An alanine, with only a methyl group for a side chain, sat at the center of this site on ribosome-binding factor A from Candidatus Doudnabacteria. It lay on a helix, among larger hydrophobic residues and flanking glutamates, with a strand alongside. The binder was a 64-residue minibinder.

Target: MSRRTDRVSSLLKQEAGRFLQGMELGAMVTVSKVETSEDLRHAKASITILPSDELTEKMVLAKIAESLYEIQGSINRKLAMKVVPRVAFVVDYSQAYVSRISKLLKQSHEDKDAV

Starting binder: DDELIELFRENPRVLRGMYRYLFPDRAAEVEEEEEGFNIESVPEEELEELLELARIMFGARLAQ

Predicted starting complex, target first:
């Protein structure tokens, strides 16, 4: 639909991923997708984390949160656009959650979130 | 929100990093008085924005 938001999302995914790989996060972190608002003011970067356990995920999110200012600054400089979206990071549970739920789906499909 | 406030209490570096991200001019002022900065010292208007960002980033694990 919006080619401009798709292009911005791709650029953000590329730069956020590069920045995160340069950080020492203690886990394997990948940006799986970026969703950019139509006004280009906000973006949500979904990350996958391996290993996908609660302690590791909290540690990774904490390190990202500690450095949000630096991450956003790097994105702003690299993209060199008039409007650069403010990026927030969320964990993408789809891969780990689907695997875990598939093993537990012996009884019902009425678990929460229909997984 | 008590869980998110406790997150900030247990993780002062997270609080400071997110605060700097949201309020860089104010964070520069607070850095001069580092000893007094904690989640209890954050004004209500700024606290609401901090909590909103924390819900976005941490909310899936803190499901209610």

Every structure and binding outcome here came from prediction, with nothing measured in a lab.

That alanine was the target's A65, and the binder met it with M18 from helix 2 and with M57 and F58 from helix 4. Nearby, binder Y21 reached both the target's helix and its strand, while binder R20 and R61 paired with target glutamates. A script chose the changes, and each candidate was compared with the baseline, the best design up to that point.

## Candidate 1: three leucines

In M18→L/R20→L/F58→L, the methionine had touched target A65, the arginine had met Y69 and formed a salt bridge with E70, and the phenylalanine had covered L61, A62 and A65.

The candidate was predicted to bind worse. L18 still reached target A65 and L20 still reached Y69, but the salt bridge was gone and L58 touched only L61. Binder Y21 also lost target Y69. Thinner packing and the missing charge pair could both have contributed.

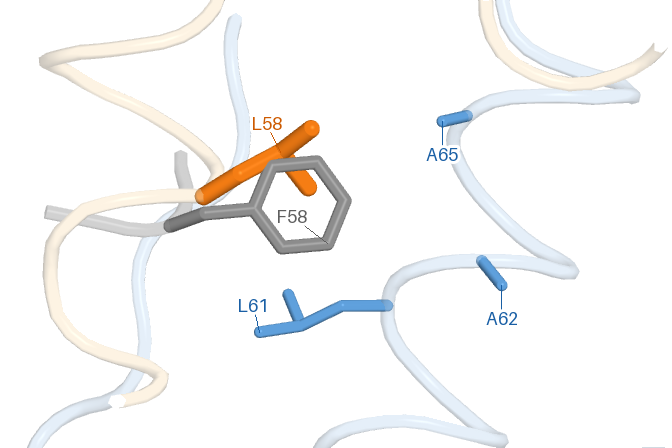
F58→L beside target L61, A62 and A65, with the old side chain gray, the new one orange and target residues blue. Each close-up shows one of several predicted models, with close polar atoms joined by dashes; the description keeps to bonds found in a majority of the models.

## Candidate 2: two helices and a loop

E6→R/N38→G/E52→D altered helix 1, a loop and helix 4, at positions without lasting target contact.

Predicted binding stayed about level, so the baseline stood. The new residues made no lasting contact either, which probably explains why even a charge reversal passed unnoticed.

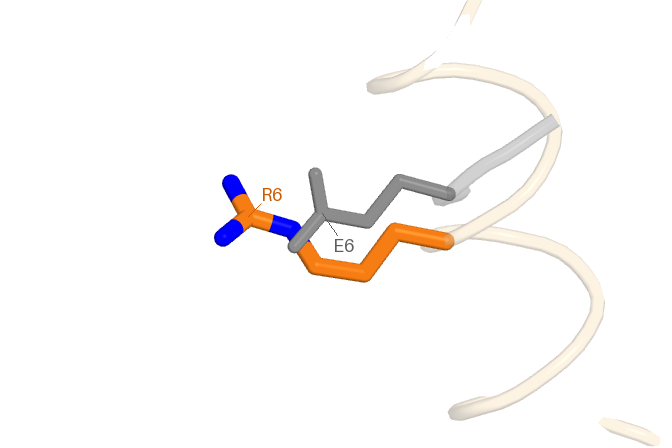
E6→R, with no target residue near enough to draw.

## Candidate 3: consecutive positions in helix 4

Before I56→M/M57→L/F58→I, binder I56 had grazed target A88 and V90. M57 had rested against target A65, L68 and F89, and F58 against L61, A62 and A65.

The variant was predicted to bind far worse, and the model could not place it reliably. All three replacements were hydrophobic, so shape may have mattered: leucine lacks methionine's reach, and isoleucine lacks phenylalanine's flat face.

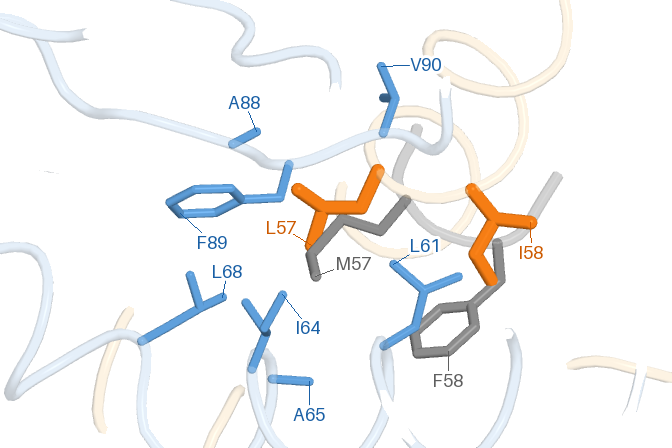
M57→L and F58→I overlaid on the earlier pose, near target L61, A65, L68 and F89.

## Candidate 4: both methionines and an arginine

M18→L/M57→V/R61→H replaced both methionines over target A65. It also removed binder R61, which had touched target E54 and Y93 and formed a salt bridge with E57.

Far worse binding was predicted, with no dependable placement. Candidate 1 had stayed docked with L18, which pointed toward the other two changes. Valine is short and a poor helix former, so it may have left a gap over target L68 and F89.

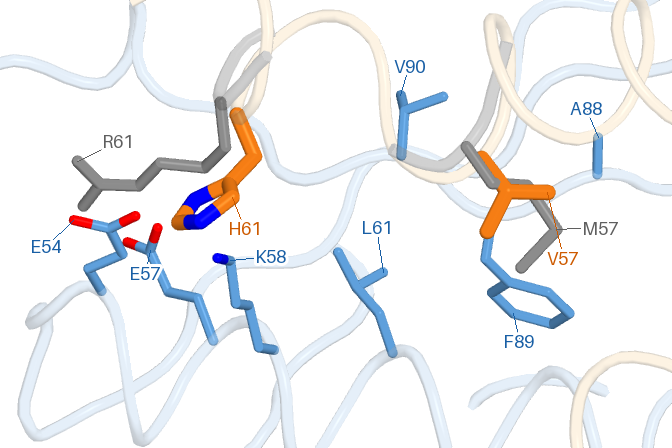
R61→H and M57→V, with target E54, E57, L61 and F89.

## Candidate 5: moving the positive charges

G17→K/R20→M/R61→H put a lysine where glycine had brushed target A65 and E66. It also replaced the arginines paired with target E70 and E57.

This one was predicted to bind far worse, and its position was uncertain. Both original salt bridges were given up, and lysine may have crowded a spot where the two helices ran close together.

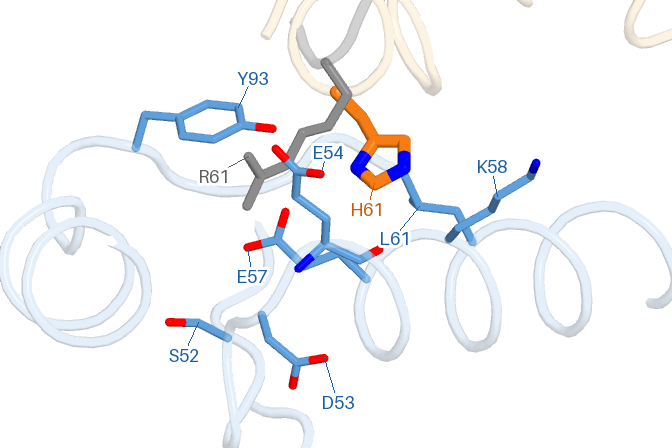
R61→H, with target E54, E57, K58 and Y93.

## Candidate 6: tryptophan, histidine and isoleucine

G17→W/F58→H/R61→I changed the glycine near target A65, the ring over L61, A62 and A65, and the arginine paired with E57.

No convincing complex emerged, and the candidate was predicted to bind far worse. Tryptophan plausibly had no room at position 17, while histidine brought polar atoms to a hydrophobic patch.

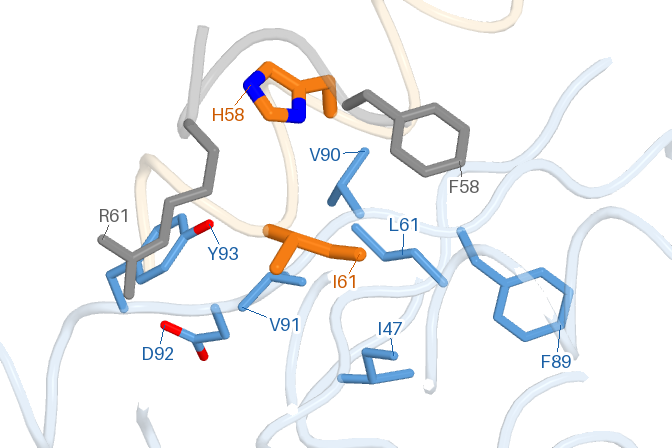
R61→I and F58→H superimposed on the earlier pose, near target L61, F89 and Y93.

## Candidate 7: proline and two polar residues

With R13→P/Y21→K/M57→Q, the binder gave up an arginine touching target E66 and the methionine over A65, L68 and F89. The replaced tyrosine had met target L68, Y69, Q72 and R86 and hydrogen-bonded to the backbone of V87.

Predicted binding was far worse, with the docking unresolved. Proline can disturb a helix, lysine might be repelled by target R86, and glutamine is a polar substitute for methionine. Any of these could have been enough.

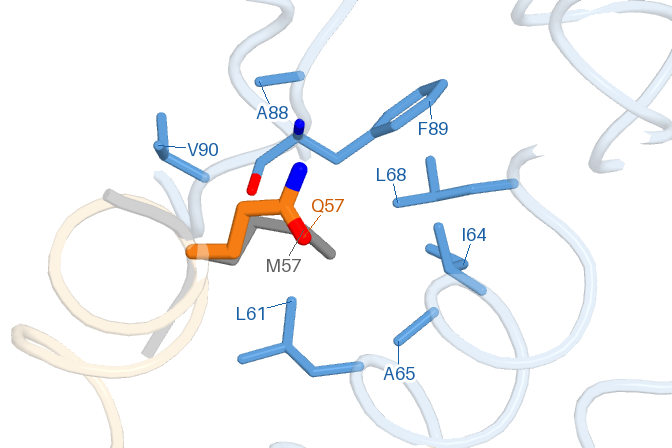
M57→Q overlaid on the earlier pose, among target A65, L68 and F89.

## Candidate 8: three aromatic rings

G17→Y/M18→F/R61→Y introduced rings at the two helix 2 positions beside target A65, and at the arginine that had met E54, E57 and Y93.

The design was predicted to bind far worse and had no reliable fit. Adjacent rings over target A65 may have held the helices apart.

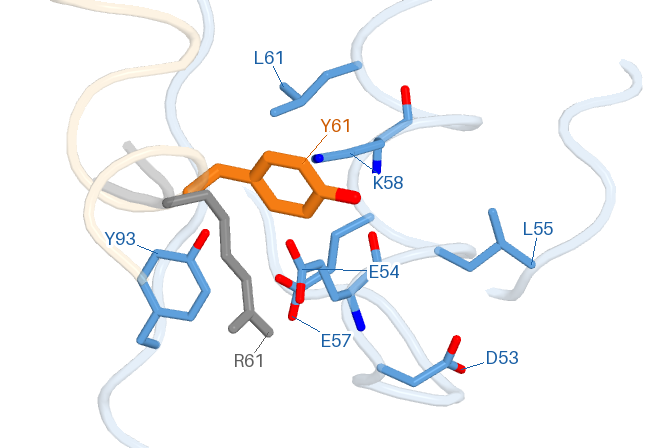
R61→Y set onto the earlier pose, near target E54, E57, K58 and Y93.

## Candidate 9: two acids and a ring

In G17→D/M18→F/A28→E, the glycine had skimmed target A65 and E66, and the methionine had touched A65. Binder A28, in helix 3, had no regular target contact.

The prediction came out far worse for binding, with no settled orientation. Aspartate would have added both bulk and negative charge near target E66, although the phenylalanine could also have been responsible.

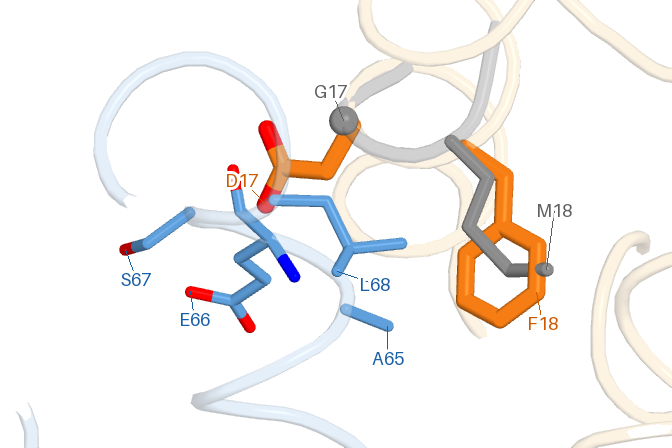
G17→D and M18→F overlaid on the earlier pose, beside target A65, E66 and L68.

## Candidate 10: lysine and two rings

V14→K/R20→Y/M57→F replaced the valine against target A62, the arginine at Y69 and E70, and the methionine reaching L68 and F89.

It was predicted to bind far worse and could not be docked with confidence. A rigid ring may have been unable to follow methionine's path, and lysine put a charge at a nonpolar contact.

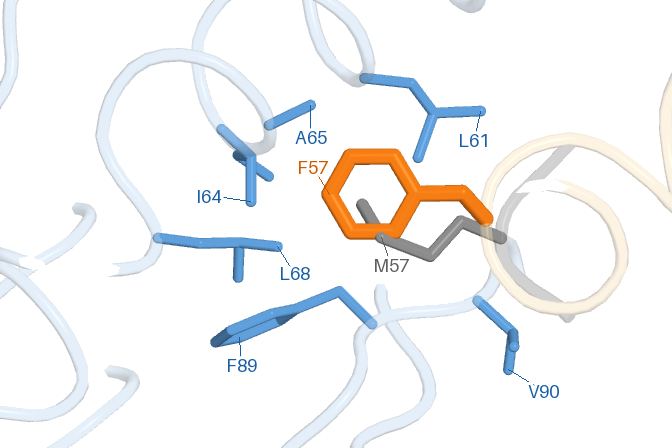
M57→F superimposed on the earlier pose, among target A65, L68 and F89.

## Candidate 11: redistributing bulk in helix 2

R13→Y/V14→F/Y21→A placed rings at the positions facing target E66 and A62. It also trimmed the tyrosine that had spanned target L68, Y69, Q72, R86 and V87.

Binding was predicted to be far worse, and the placement was doubtful. Alanine could supply neither the tyrosine's broad surface nor a side-chain hydrogen bond, and the new rings evidently did not compensate.

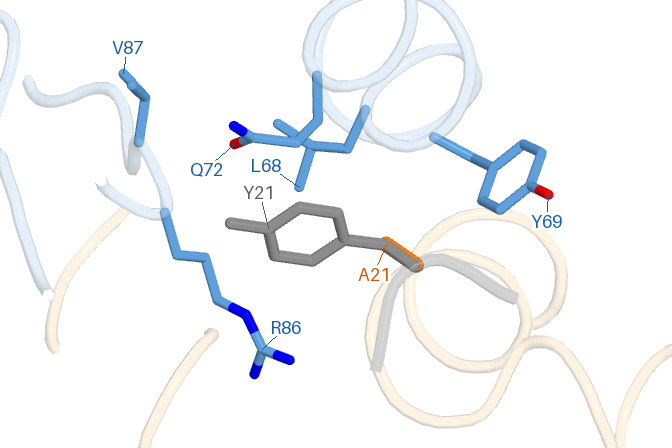
Y21→A overlaid on the earlier pose, with target L68, Y69, Q72, R86 and V87.

## Candidate 12: the N-terminus, a loop and helix 4

D1→S/S41→D/E52→D involved three binder residues that had no consistent contact with the target.

The candidate was predicted to bind far better and became the baseline, carrying all three changes forward. The new residues also stayed clear of the target, and binder R61 lost its packing against target Y93, though it made a hydrogen bond there. The contacts did not explain the gain. An effect on the binder's own fold was possible, and E52→D had already appeared in candidate 2 without a net benefit.

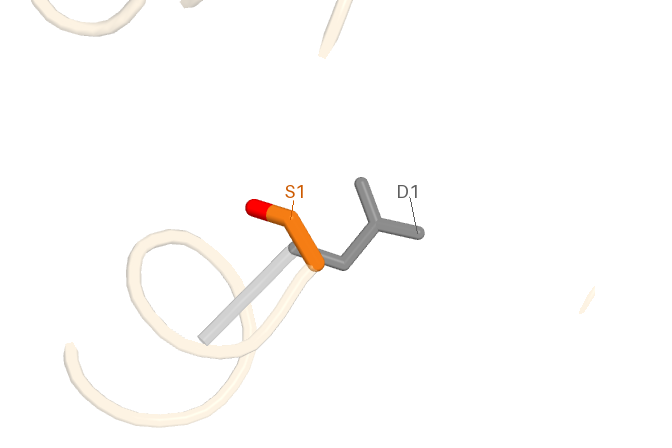
D1→S, with no target residue close enough to show.

## Candidate 13: around the target strand

Y21→F/E49→K/L53→V removed the hydroxyl from the tyrosine bonded to target V87. Binder E49 had formed a salt bridge with target R86, and L53 had lightly touched L68 and A88.

Against the new baseline, it was predicted to bind far worse, without a trustworthy pose. Phenylalanine has no hydroxyl to bond with, and lysine would have turned attraction to target R86 into repulsion. Their effects could not be separated.

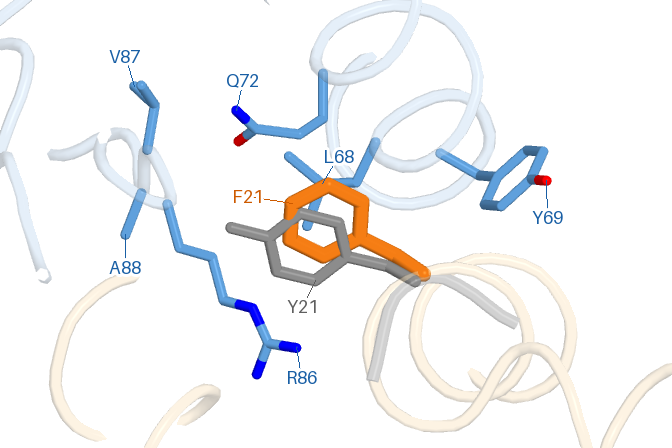
Y21→F placed on the earlier pose, with target Y69, Q72, R86 and V87.

## Candidate 14: along helix 2

V14→I/G17→N/L22→Y enlarged the valine on target A62, the glycine near A65 and E66, and a leucine just reaching R86.

The model found no firm placement, and predicted binding was far worse. Every replacement of G17 had now shared this result, suggesting there was little room there, though none had been tested alone.

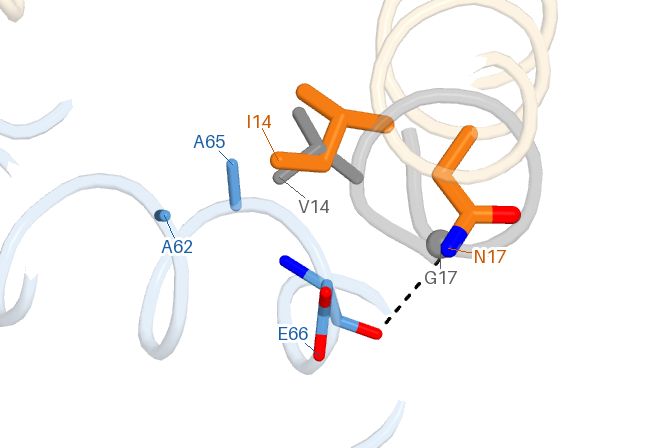
V14→I and G17→N, beside target A62, A65 and E66.

## Candidate 15: two aliphatic swaps and a tryptophan

In V14→I/I56→L/R61→W, the valine had touched target A62 and the isoleucine had grazed A88 and V90. The arginine had met target E54, paired with E57 and hydrogen-bonded to Y93.

This design was predicted to bind about as well as the baseline, which was kept. I14 held target A62, L56 settled against V90, and W61 lay on K58. The E57 salt bridge was therefore dispensable here, perhaps offset by new packing. Earlier losses involving position 61 may have owed more to the accompanying changes.

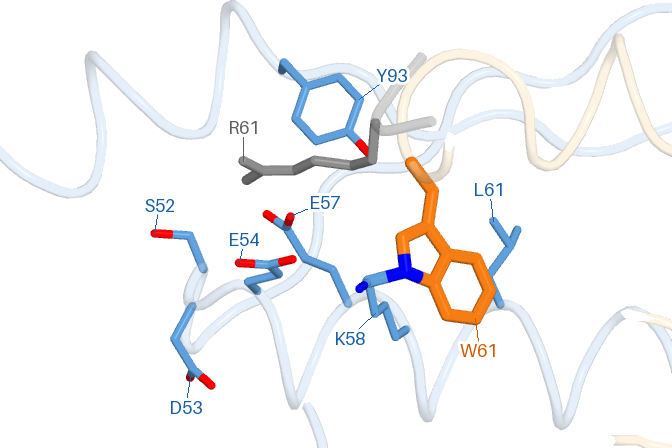
R61→W, with target E54, E57, K58 and Y93.

## Candidate 16: the end of helix 2 and beyond

L22→R/E33→M/E34→G replaced the leucine that brushed target R86, along with two glutamates that had no persistent target contact.

It was predicted to bind better, and all three changes entered the baseline. R22 lay against target R86 despite their like charges, while M33 and G34 stayed off the interface. Binder Y21 gained packing with target V87, and binder A27 took over from P24 against target Y69. Arginines can stack, and the binder may have seated itself slightly differently, but no single change could be credited.

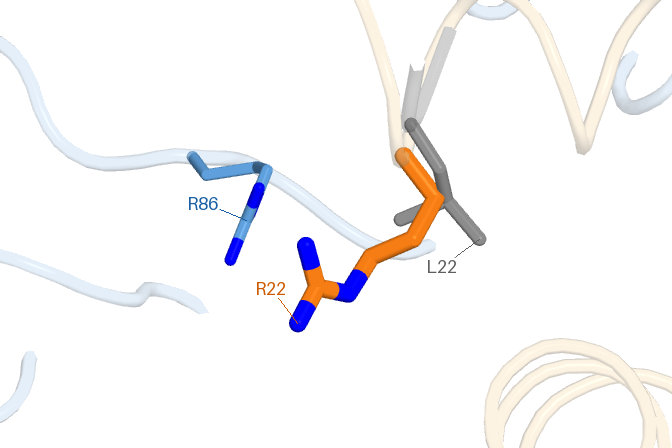
L22→R beside target R86.

## Candidate 17: alanine, lysine and isoleucine

M18→A/A27→K/L53→I changed the methionine on target A65, the alanine on Y69, and the leucine skimming L68 and A88.

The candidate was predicted to bind far worse, with no clear docking. Alanine may have left a hollow over target A65, and lysine may have crowded Y69.

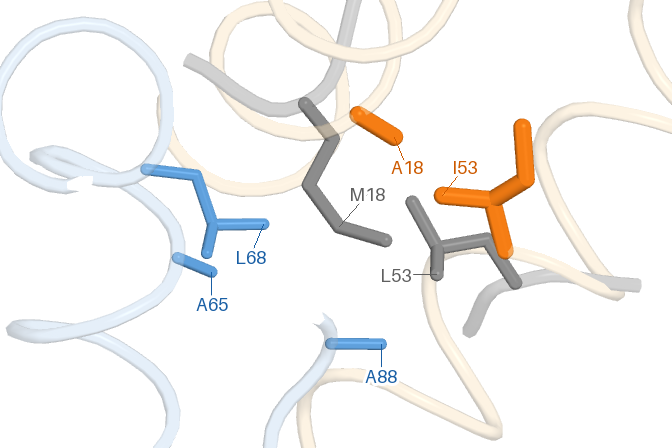
M18→A and L53→I overlaid on the earlier pose, near target A65, L68 and A88.

## What the predictions favored

Candidate 16 was the best overall. It carried D1→S/L22→R/E33→M/E34→G/S41→D/E52→D, had a confidently modelled interface, and was predicted to bind far better than the starting design.

Final binder: SDELIELFRENPRVLRGMYRYRFPDRAAEVEEMGEGFNIEDVPEEELEELLDLARIMFGARLAQ

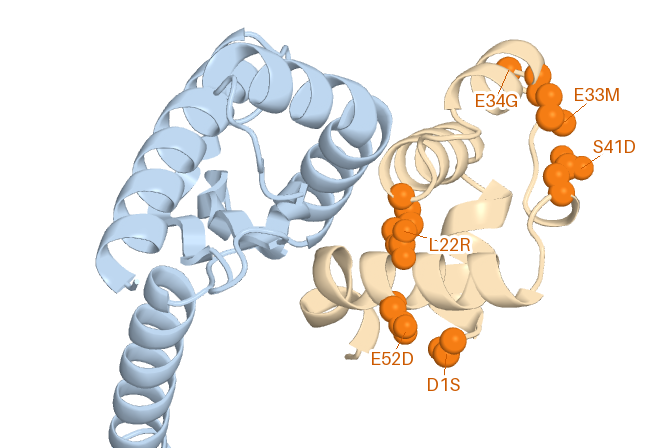
The final complex, with the target pale blue, the binder pale orange and the changed side chains as orange spheres.

Because changes came in groups, the preferences at single positions remained inferences. The predictions favored close hydrophobic cover around target A65: flexible methionines at binder positions 18 and 57, the latter reaching target L68 and F89, and phenylalanine at 58 over target L61 and A62. They also favored glycine at binder position 17, valine or isoleucine at 14, and tyrosine at 21 to bond with the backbone of target V87.

Around the edge, the favored design kept binder R13 by target E66, R20 paired with target E70, and a small A27 against target Y69. Binder position 61 accepted arginine or tryptophan, and arginine suited position 22 despite target R86. The largest predicted gain came from outside the interface, so distant positions were worth exploring too. The combinations to avoid were those that added a side chain at 17, reshaped or polarized the hydrophobic center, removed the tyrosine at 21, or reversed the charge of binder E49 opposite target R86.